The target was a type II toxin-antitoxin system RelE/ParE family toxin from Flavobacterium sp.

Target sequence: MYSIHWSKLAEITFSEEMDFIFEKWNQKEVDKFGLLVQNCLQSISENPKIGKNESENQVYSFVISKQTTIYFKISEIELRIDLILFWNNKKNPILLDKYLNY

Starting nanobody, numbered sequentially along the chain: QVQLQESGGGLVQAGGSLRLSCAASGNIFFYLSYGWYRQAPGKERELVAGIMFSDSKEYADSVKGRFTISRDNAKNTVYLQMNSLKPEDTAVYYCAVSNGKFRRSSDHPAYWGQGTQVTVSS

Backbone model:
Amino acid sequence: MYSIHWSKLAEITFSEEMDFIFEKWNQKEVDKFGLLVQNCLQSISENPKIGKNESENQVYSFVISKQTTIYFKISEIELRIDLILFWNNKKNPILLDKYLNY
Amino acid sequence: QVQLQESGGGLVQAGGSLRLSCAASGNIFFYLSYGWYRQAPGKERELVAGIMFSDSKEYADSVKGRFTISRDNAKNTVYLQMNSLKPEDTAVYYCAVSNGKFRRSSDHPAYWGQGTQVTVSS
Repeated sequence: MYSIHWSKLAEITFSEEMDFIFEKWNQKEVDKFGLLVQNCLQSISENPKIGKNESENQVYSFVISKQTTIYFKISEIELRIDLILFWNNKKNPILLDKYLNY
Repeated sequence: QVQLQESGGGLVQAGGSLRLSCAASGNIFFYLSYGWYRQAPGKERELVAGIMFSDSKEYADSVKGRFTISRDNAKNTVYLQMNSLKPEDTAVYYCAVSNGKFRRSSDHPAYWGQGTQVTVSS
């Protein structure tokens, strides 16, 4: 129902997560992560309110796995979801605030 | 596992056009990004054009304005429209697939096609 739009930062951070998984494990684990993301994006596109409202600048989050959380905004007029970034949950959360307060 | 089959190469006179196709089969995931690379005799393989899973596009400076990359997701096919061809475009052109965004263009594509020859006569 909602369309998905990828910001430049979302493209970069998604690719970095896939590179990390490939370097640490293998292509099979990359494929599993990719399928997990695909399923999560499908769910968000059908009902974006399943994401947690972070209350600041109408940013929503959705935990994909123990390792990764996706952050996005919703454009209700355009029925569009704007992906902001894929966040590695082990990173310093102060860095996350910088990305989300731009 | 992804298999890539290039087609559309051939002999063309300078100033002419060719359209390359790359048909992908196997485990096709949404996050795959496609690139066209080329390798001339005695030279290293170089990225010519890339199309990200997000539909963002990149081109080598030497082909900007002349080449256009596109894709048809229903057919799992990527195209390279090559216009205003020059003799220095002569090379074997390869289709390749990467996971996510191309970083440093050709660092480690996951899968490669076998290549298709493009020859531009003066």

Every structure and outcome here was computed, and no affinity was measured.

## Mutant 1

G100F, K101R and R103L changed CDR3. The binder's Gly100 had grazed target Ser15 and Met18, Lys101 had made a backbone hydrogen bond to Ser15, and Arg103 had brushed target Asp19.

Predicted binding improved, and all three edits were carried forward. In a shifted pose, Phe100 took over the Ser15 bond and lay against target Met18, Asp19 and Val30. Arg101 formed a salt bridge with Asp19, while Leu103 made no lasting contact. The added packing and charge pairing probably helped, though neither was tested alone.

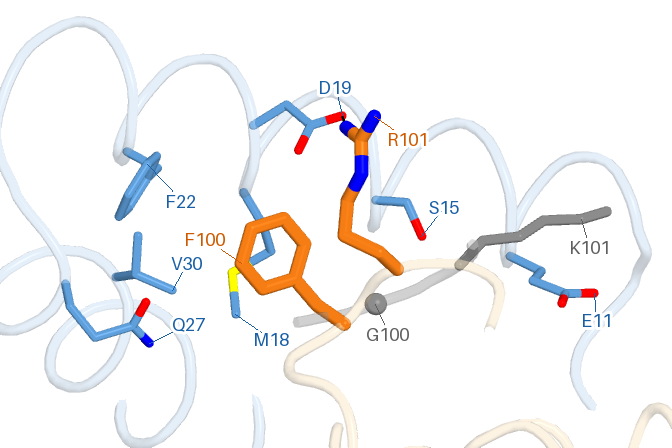
G100F and K101R near target Ser15, Met18 and Asp19, with old side chains gray, new ones orange and target residues blue. The close-ups each come from a single predicted structure, whose polar contacts are dashed; the discussion ignores those that don't recur across predictions.

## Mutant 2

F53L, S54T and S56V changed CDR2. Phe53 had rested on target Trp6, Glu11 and Phe14. Both serines had hydrogen-bonded to Glu11, with Ser54 also touching Trp6.

The mutant came out far behind the best design so far in the prediction. It could not be placed reliably on the target. Valine has no hydroxyl to offer Glu11, which may have contributed.

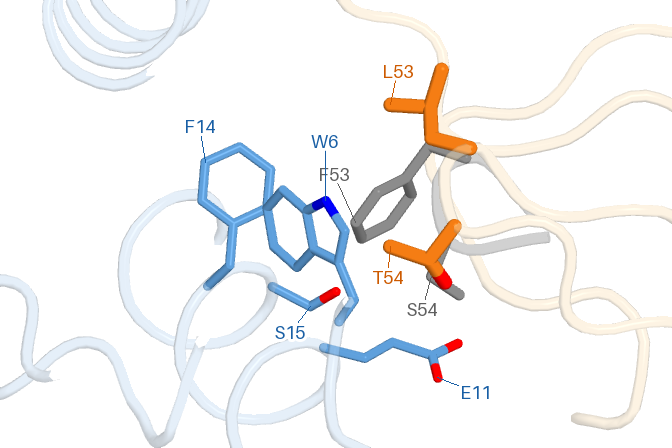
S54T and F53L, laid onto the earlier pose, near target Trp6, Glu11 and Phe14.

## Mutant 3

F29R and Y31V in CDR1 came with N99Y in CDR3. Phe29 had lain against target Asp31 and Leu35. Tyr31 had covered target Phe14, Met18 and Gly34 and hydrogen-bonded to Asp31, while Asn99 had only skimmed target Gln27.

By the model, this mutant was much less likely to bind. No dependable pose emerged, perhaps because two aromatic rings had been taken off the target's helical surface.

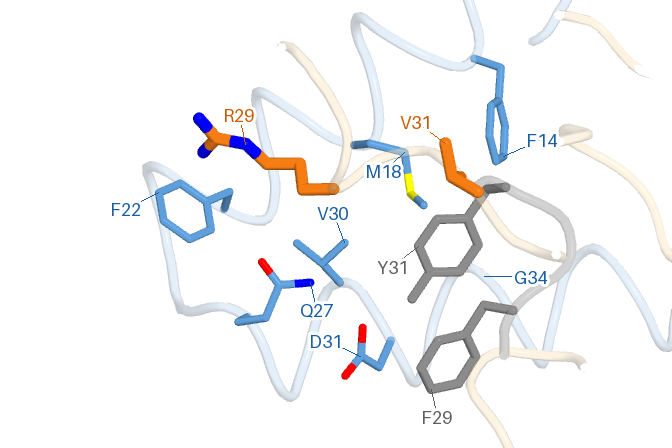
Y31V and F29R beside target Phe14, Met18 and Asp31.

## Mutant 4

F30M in CDR1 was combined with S54R and S56N in CDR2. Phe30 had sat among target Trp6, Phe14, Gly34, Val37 and Gln38, and the two serines had bonded to target Glu11.

Predicted binding was greatly reduced, and the binder's placement was uncertain. Arginine can pair with glutamate, but it may have been too bulky for a site that held serine.

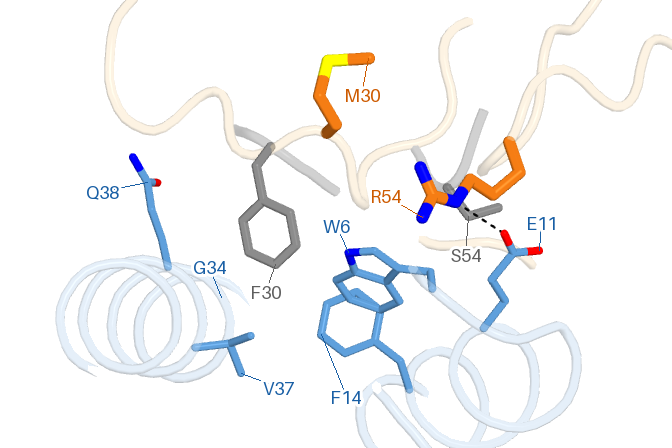
F30M and S54R with target Trp6, Glu11 and Phe14.

## Mutant 5

F29Y, F53Y, F100L and F102W replaced phenylalanines in all three loops. Phe29 had touched target Asp31 and Leu35; Phe53, target Trp6, Glu11 and Phe14; and Phe100, target Ser15, Met18, Asp19 and Val30. Phe102 had lacked a regular partner.

The prediction put this mutant far behind. Although the replacements were chemically conservative, there was no trustworthy pose to show which of them mattered.

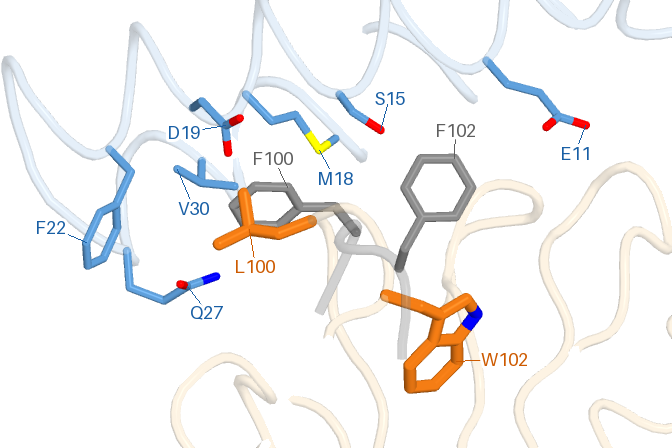
F100L and F102W with target Ser15, Met18 and Asp19.

## Mutant 6

S54T added a methyl group to a CDR2 serine that had touched target Trp6 and hydrogen-bonded to target Glu11.

Predicted binding was reduced. Thr54 kept those contacts, but binder Ser56 lost its bond to Glu11, and binder Phe30 came away from target Phe14 and Gly34. The branched side chain probably disturbed the seating of its neighbors, suggesting little spare room here.

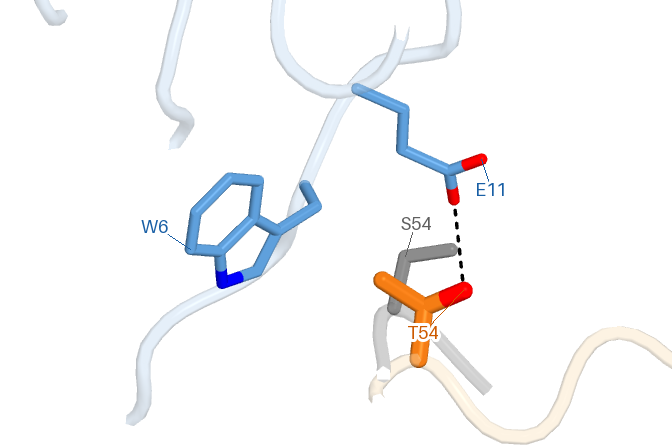
S54T next to target Trp6 and Glu11.

## Mutant 7

F29H and F30K in CDR1 accompanied N99H and F102Q in CDR3. Phe29 had leaned on target Asp31 and Leu35, and Phe30 had occupied the patch around target Trp6, Phe14 and Val37. Asn99 had just reached target Gln27, and Phe102 had held no stable contact.

The model rated the mutant less likely to bind and settled on no clear pose. Putting a charged lysine on a hydrophobic patch was one plausible cost.

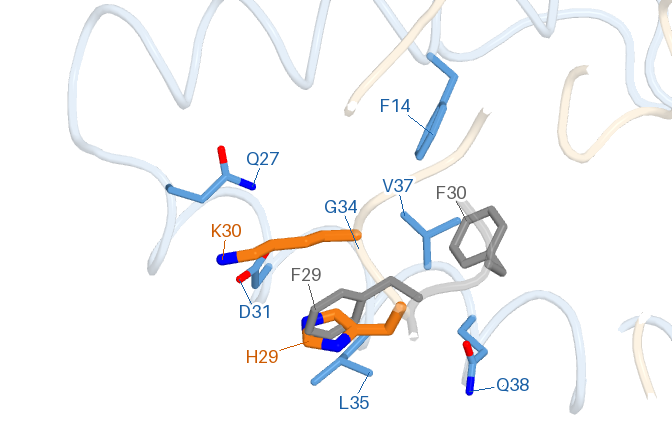
F30K and F29H, laid onto the earlier pose, near target Phe14, Leu35 and Val37.

## Mutant 8

F102Y added a hydroxyl to a CDR3 ring that had made no persistent contact with the target.

Predicted binding was essentially unchanged, and the edit was not kept. Tyr102 also found no partner, which probably explained the indifference, although binder Arg101 stopped packing against target Asp19.

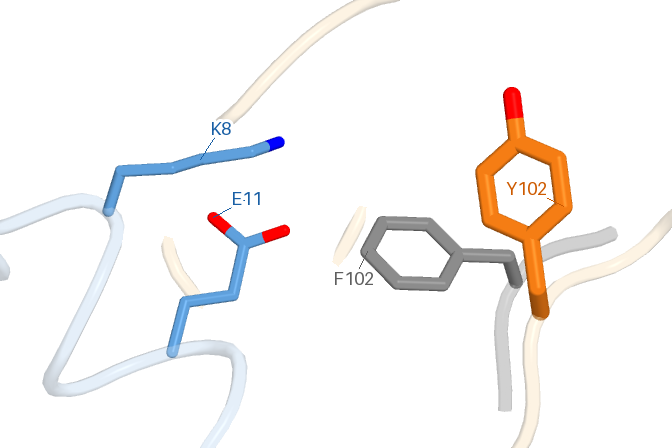
F102Y with target Lys8 and Glu11.

## Mutant 9

F29Y, Y31F, S54R and N99I spanned the three loops. Phe29 had contacted target Asp31 and Leu35, and Tyr31 had bonded to Asp31 while covering target Phe14, Met18 and Gly34. Ser54 had bonded to target Glu11, and Asn99 had grazed target Gln27.

This mutant came out behind in the prediction, without a reliable pose. Losing the hydroxyls that had served two target carboxylates may have been part of the reason.

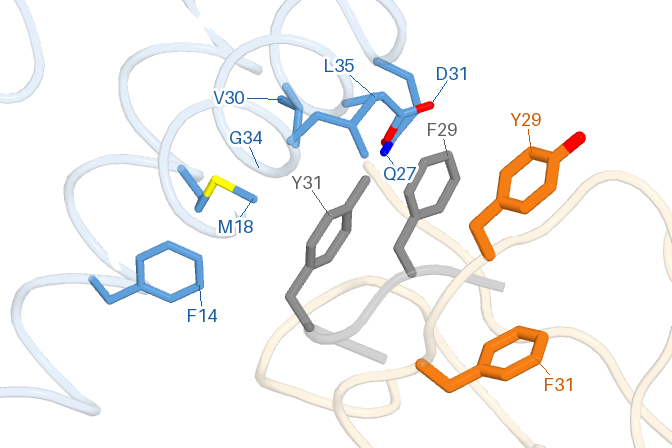
F29Y and Y31F, laid onto the earlier pose, near target Met18, Asp31 and Leu35.

## Mutant 10

I28N, F30I and L32V in CDR1 were joined by F53L in CDR2. Ile28 and Leu32 had made no lasting contacts. Phe30 and Phe53 had both pressed on target Trp6 and Phe14, with the former also reaching target Gly34, Val37 and Gln38, and the latter target Glu11.

Predicted binding was greatly improved, making this the best design so far. The pose shifted, with Ile30 and Leu53 still covering Trp6 and Phe14. Val32 now met target Phe14 and Ser15, and Asn28 brushed target Leu35 and Gln38. Leu53 and binder Ser54 gained backbone hydrogen bonds to Glu11, while binder Tyr31 left target Phe14, Met18 and Gly34. Smaller hydrophobic side chains may together have let the loops settle closer. F53L had also appeared in mutant 2, so it evidently did not guarantee a gain.

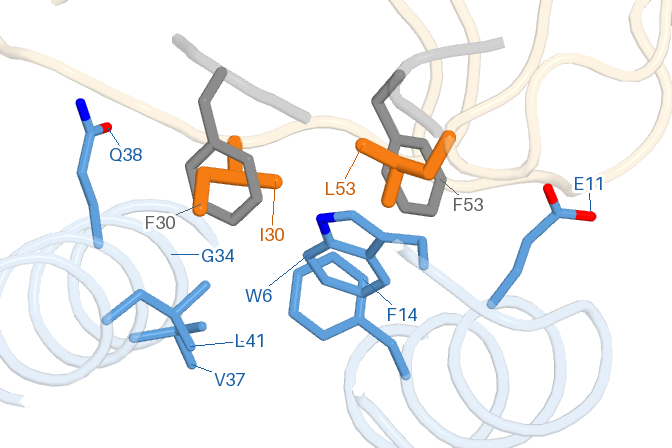
F30I and F53L against target Trp6, Glu11, Phe14 and Val37.

## Mutant 11

F29I in CDR1 came with F100Y and S106R in CDR3. Phe29 had touched target Asp31 and made a backbone hydrogen bond to target Gln38. Phe100 had rested on target Asp19, and Ser106 had lacked a steady partner.

The mutant fell far behind mutant 10 in the prediction. The binder shifted, and Tyr100 lay on target Phe14, Met18 and Gly34 and bonded to Gln38. Ile29 only grazed Gln38, and Arg106 stayed free. Binder Ile30 lost target Trp6, and binder Val32 lost target Phe14 and Ser15, so the tyrosine's new contacts seemingly came at CDR1's expense.

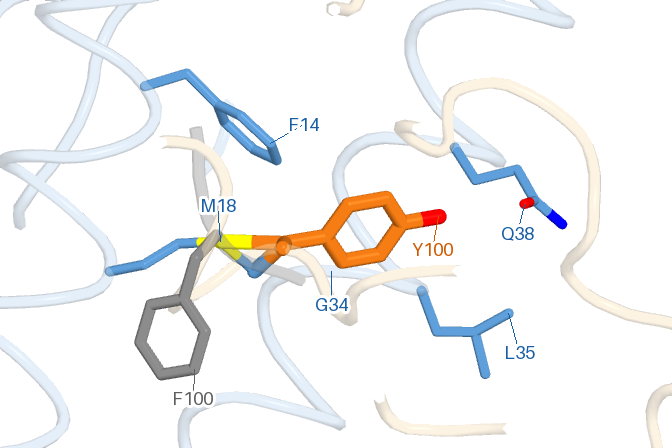
F100Y near target Phe14, Met18 and Gln38, with the old binder laid onto the new pose.

## Mutant 12

V32I lengthened a CDR1 side chain that had sat against target Phe14 and Ser15.

By the model, binding became less likely. Ile32 kept both contacts and added target Met18, and binder Asn99 reached target Val30. These gains did not explain the result, though the site may favor valine's smaller size.

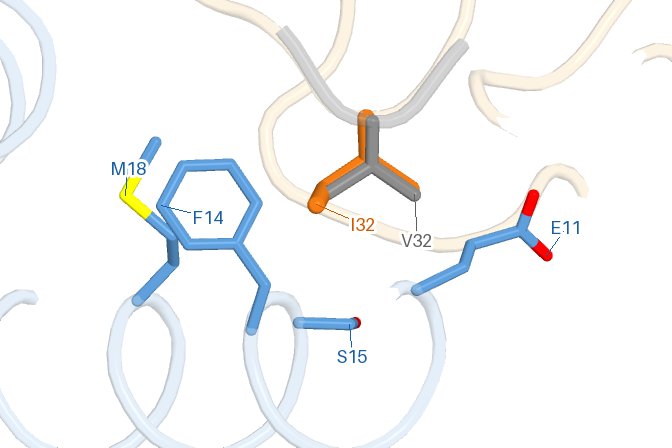
V32I beside target Phe14, Ser15 and Met18.

## Mutant 13

L53N and S56D changed CDR2, and F100I and R101M changed CDR3. Leu53 had covered target Trp6 and Phe14, and Ser56 had hydrogen-bonded to target Lys8. Phe100 had touched target Asp19, and Arg101 target Ile12 and Ser15.

Predicted binding dropped sharply, and no convincing pose was found. Among several possible causes, polar asparagine was probably a poor substitute for leucine against two aromatic rings.

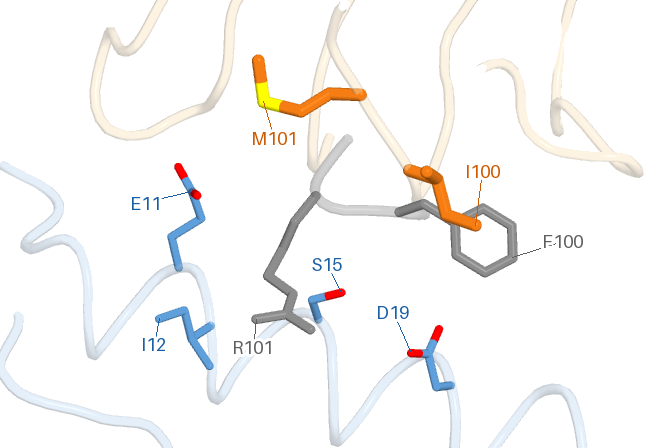
R101M and F100I, laid onto the earlier pose, near target Ile12, Ser15 and Asp19.

## Mutant 14

L53I in CDR2 was paired with N99G and A110S in CDR3. Leu53 had lain on target Trp6 and Phe14, with a backbone bond to target Glu11. Asn99 had hydrogen-bonded to target Ser15 and Gln27, and Ala110 had skimmed Gln27.

The model judged this mutant far less likely to bind. Ile53 retained the leucine's contacts and Ser110 bonded to Gln27, but Gly99 held nothing. The pose shifted, taking binder Ile30 off target Trp6 and Val37, and binder Val32 off Phe14. A flexible glycine may have loosened an anchor for the whole interface.

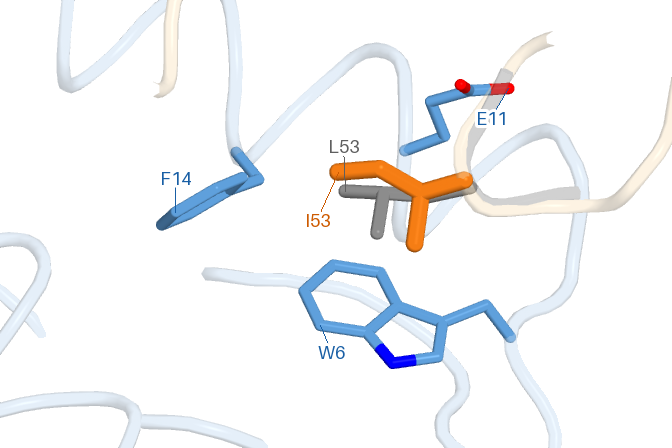
L53I against target Trp6, Glu11 and Phe14.

## Mutant 15

V32A, S56R and R101G placed one edit in each loop. Val32 had touched target Phe14 and Ser15, Ser56 had bonded to target Lys8, and Arg101 had lain along target Ile12 and Ser15.

In the prediction the mutant trailed by a wide margin and had no well-defined pose. The two shortened side chains likely gave up packing, and Arg56 may have been repelled by Lys8.

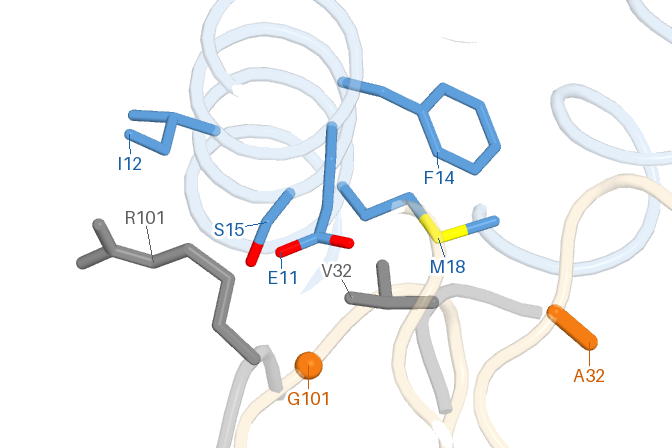
R101G and V32A, laid onto the earlier pose, near target Ile12, Phe14 and Ser15.

## Mutant 16

N28K in CDR1 accompanied R101L and A110T in CDR3. Asn28 had lightly touched target Leu35 and Gln38, Arg101 had rested on target Ile12 and Ser15, and Ala110 had brushed target Gln27.

Predicted binding was much reduced. The binder took a different pose, with Lys28 making a backbone bond to Gln38, Leu101 lying on target Phe14 and Ser15, and Thr110 out of regular contact. The leucine may have competed with the other loops for Phe14.

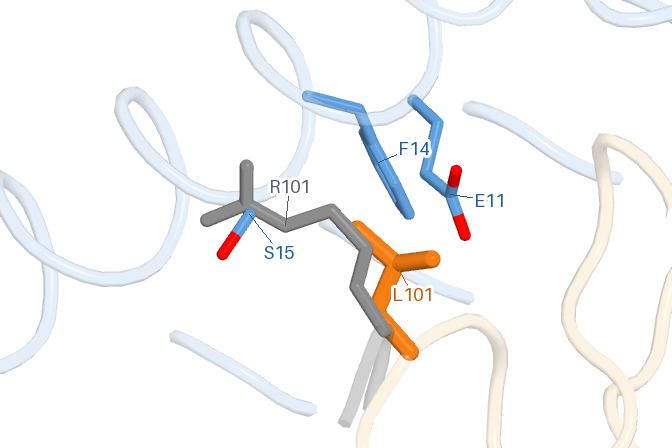
R101L near target Glu11, Phe14 and Ser15, with the old binder laid onto the new pose.

## Mutant 17

F29T, S56D, A110L and Y111D involved all three loops. Phe29 had contacted target Asp31 and Gln38, Ser56 had bonded to target Lys8, and Ala110 had grazed target Gln27. Tyr111 had lain against Gln27 and hydrogen-bonded to Asp31.

This mutant came out far behind in the prediction, and its placement was unresolved. Asp111 would have brought a negative charge toward Asp31 just as two neighboring rings were removed, a plausible cause.

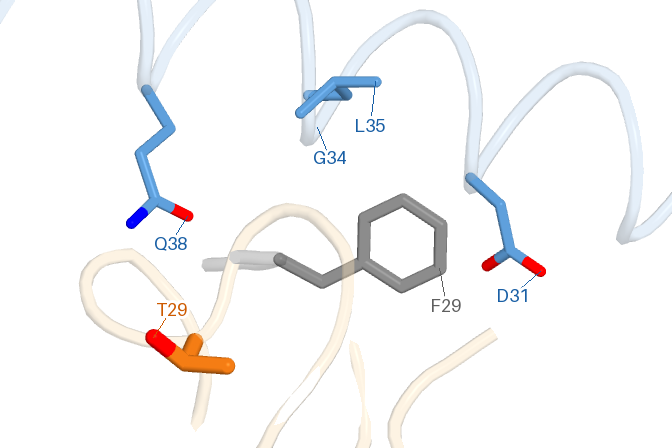
F29T, laid onto the earlier pose, near target Asp31, Leu35 and Gln38.

## Mutant 18

N99R replaced a CDR3 asparagine that had made a backbone hydrogen bond to target Ser15 and another hydrogen bond to target Gln27.

The mutant came out ahead in the prediction and became the best design so far. Arg99 gave up Gln27 but kept the Ser15 bond, stretched over target Met18 and Phe22, and formed a salt bridge with target Asp19. Its long aliphatic stem and charged tip appeared to suit a hydrophobic surface bordered by an acid.

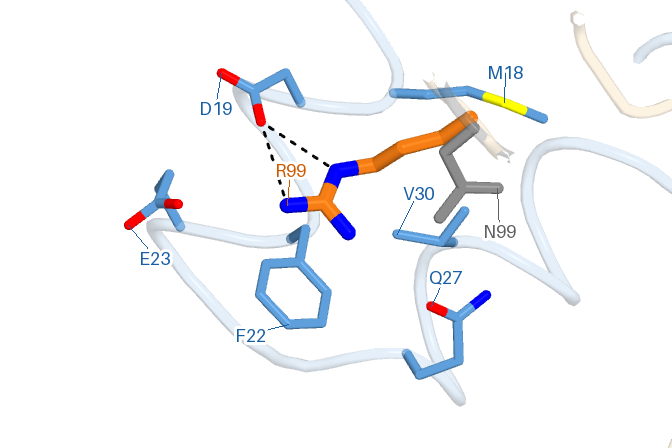
N99R among target Met18, Asp19 and Phe22.

## Mutant 19

N28T, I30F and Y31L changed CDR1. Asn28 had skimmed target Leu35 and Gln38, Ile30 had sat on target Trp6, Phe14 and Gln38, and Tyr31 had hydrogen-bonded to target Asp31.

Compared with mutant 18, predicted binding was greatly reduced. Thr28 touched Leu35, Phe30 kept only Gln38, and Leu31 moved onto target Trp6, Phe14, Val37 and Gln38. Binder Val32 lost target Phe14 and Ser15. The loop seemed to have slipped, with Leu31 taking Ile30's place and nothing at that position bonding to Asp31.

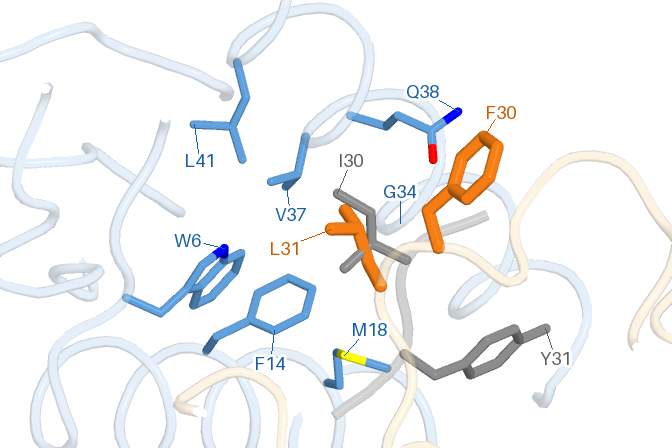
Y31L and I30F with target Trp6, Phe14, Val37 and Gln38.

## The final design

Mutant 18 was the overall best and came out far ahead of the start in the prediction, with a confidently modelled interface. It carried I28N, F30I, L32V, F53L, N99R, G100F, K101R and R103L.

Final sequence: QVQLQESGGGLVQAGGSLRLSCAASGNNFIYVSYGWYRQAPGKERELVAGIMLSDSKEYADSVKGRFTISRDNAKNTVYLQMNSLKPEDTAVYYCAVSRFRFLRSSDHPAYWGQGTQVTVSS

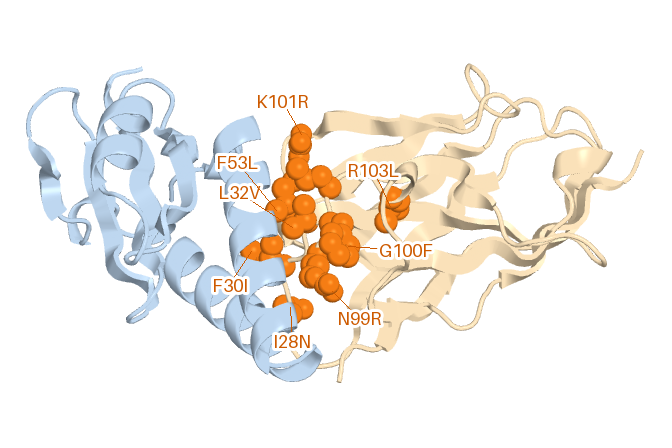
The whole final complex, with the target pale blue, the binder pale orange and side chains that differ from the start as orange spheres.

## What the predictions favored

The predictions favored compact hydrophobic side chains around target Trp6 and Phe14, supplied together by binder Ile30, Val32 and Leu53. Polar partners met the target's acids: binder Ser54 and Arg101 at Glu11, binder Arg99 at Asp19, and binder Tyr31 and Tyr111 at Asp31. Binder Phe29 covered target Asp31 and Leu35. Only Arg99, which combined packing with a salt bridge, was shown to improve predicted binding as a lone edit.

The model disfavored even one extra carbon at binder Ser54 or Val32. Predicted binding also fell in mutants that put polar residues at binder positions 30 or 53, or replaced Phe29, Tyr31, Arg101 or Tyr111, though those edits always came with others. New contacts gave no predicted benefit when CDR1 lost its seating on Trp6 and Phe14 along the way.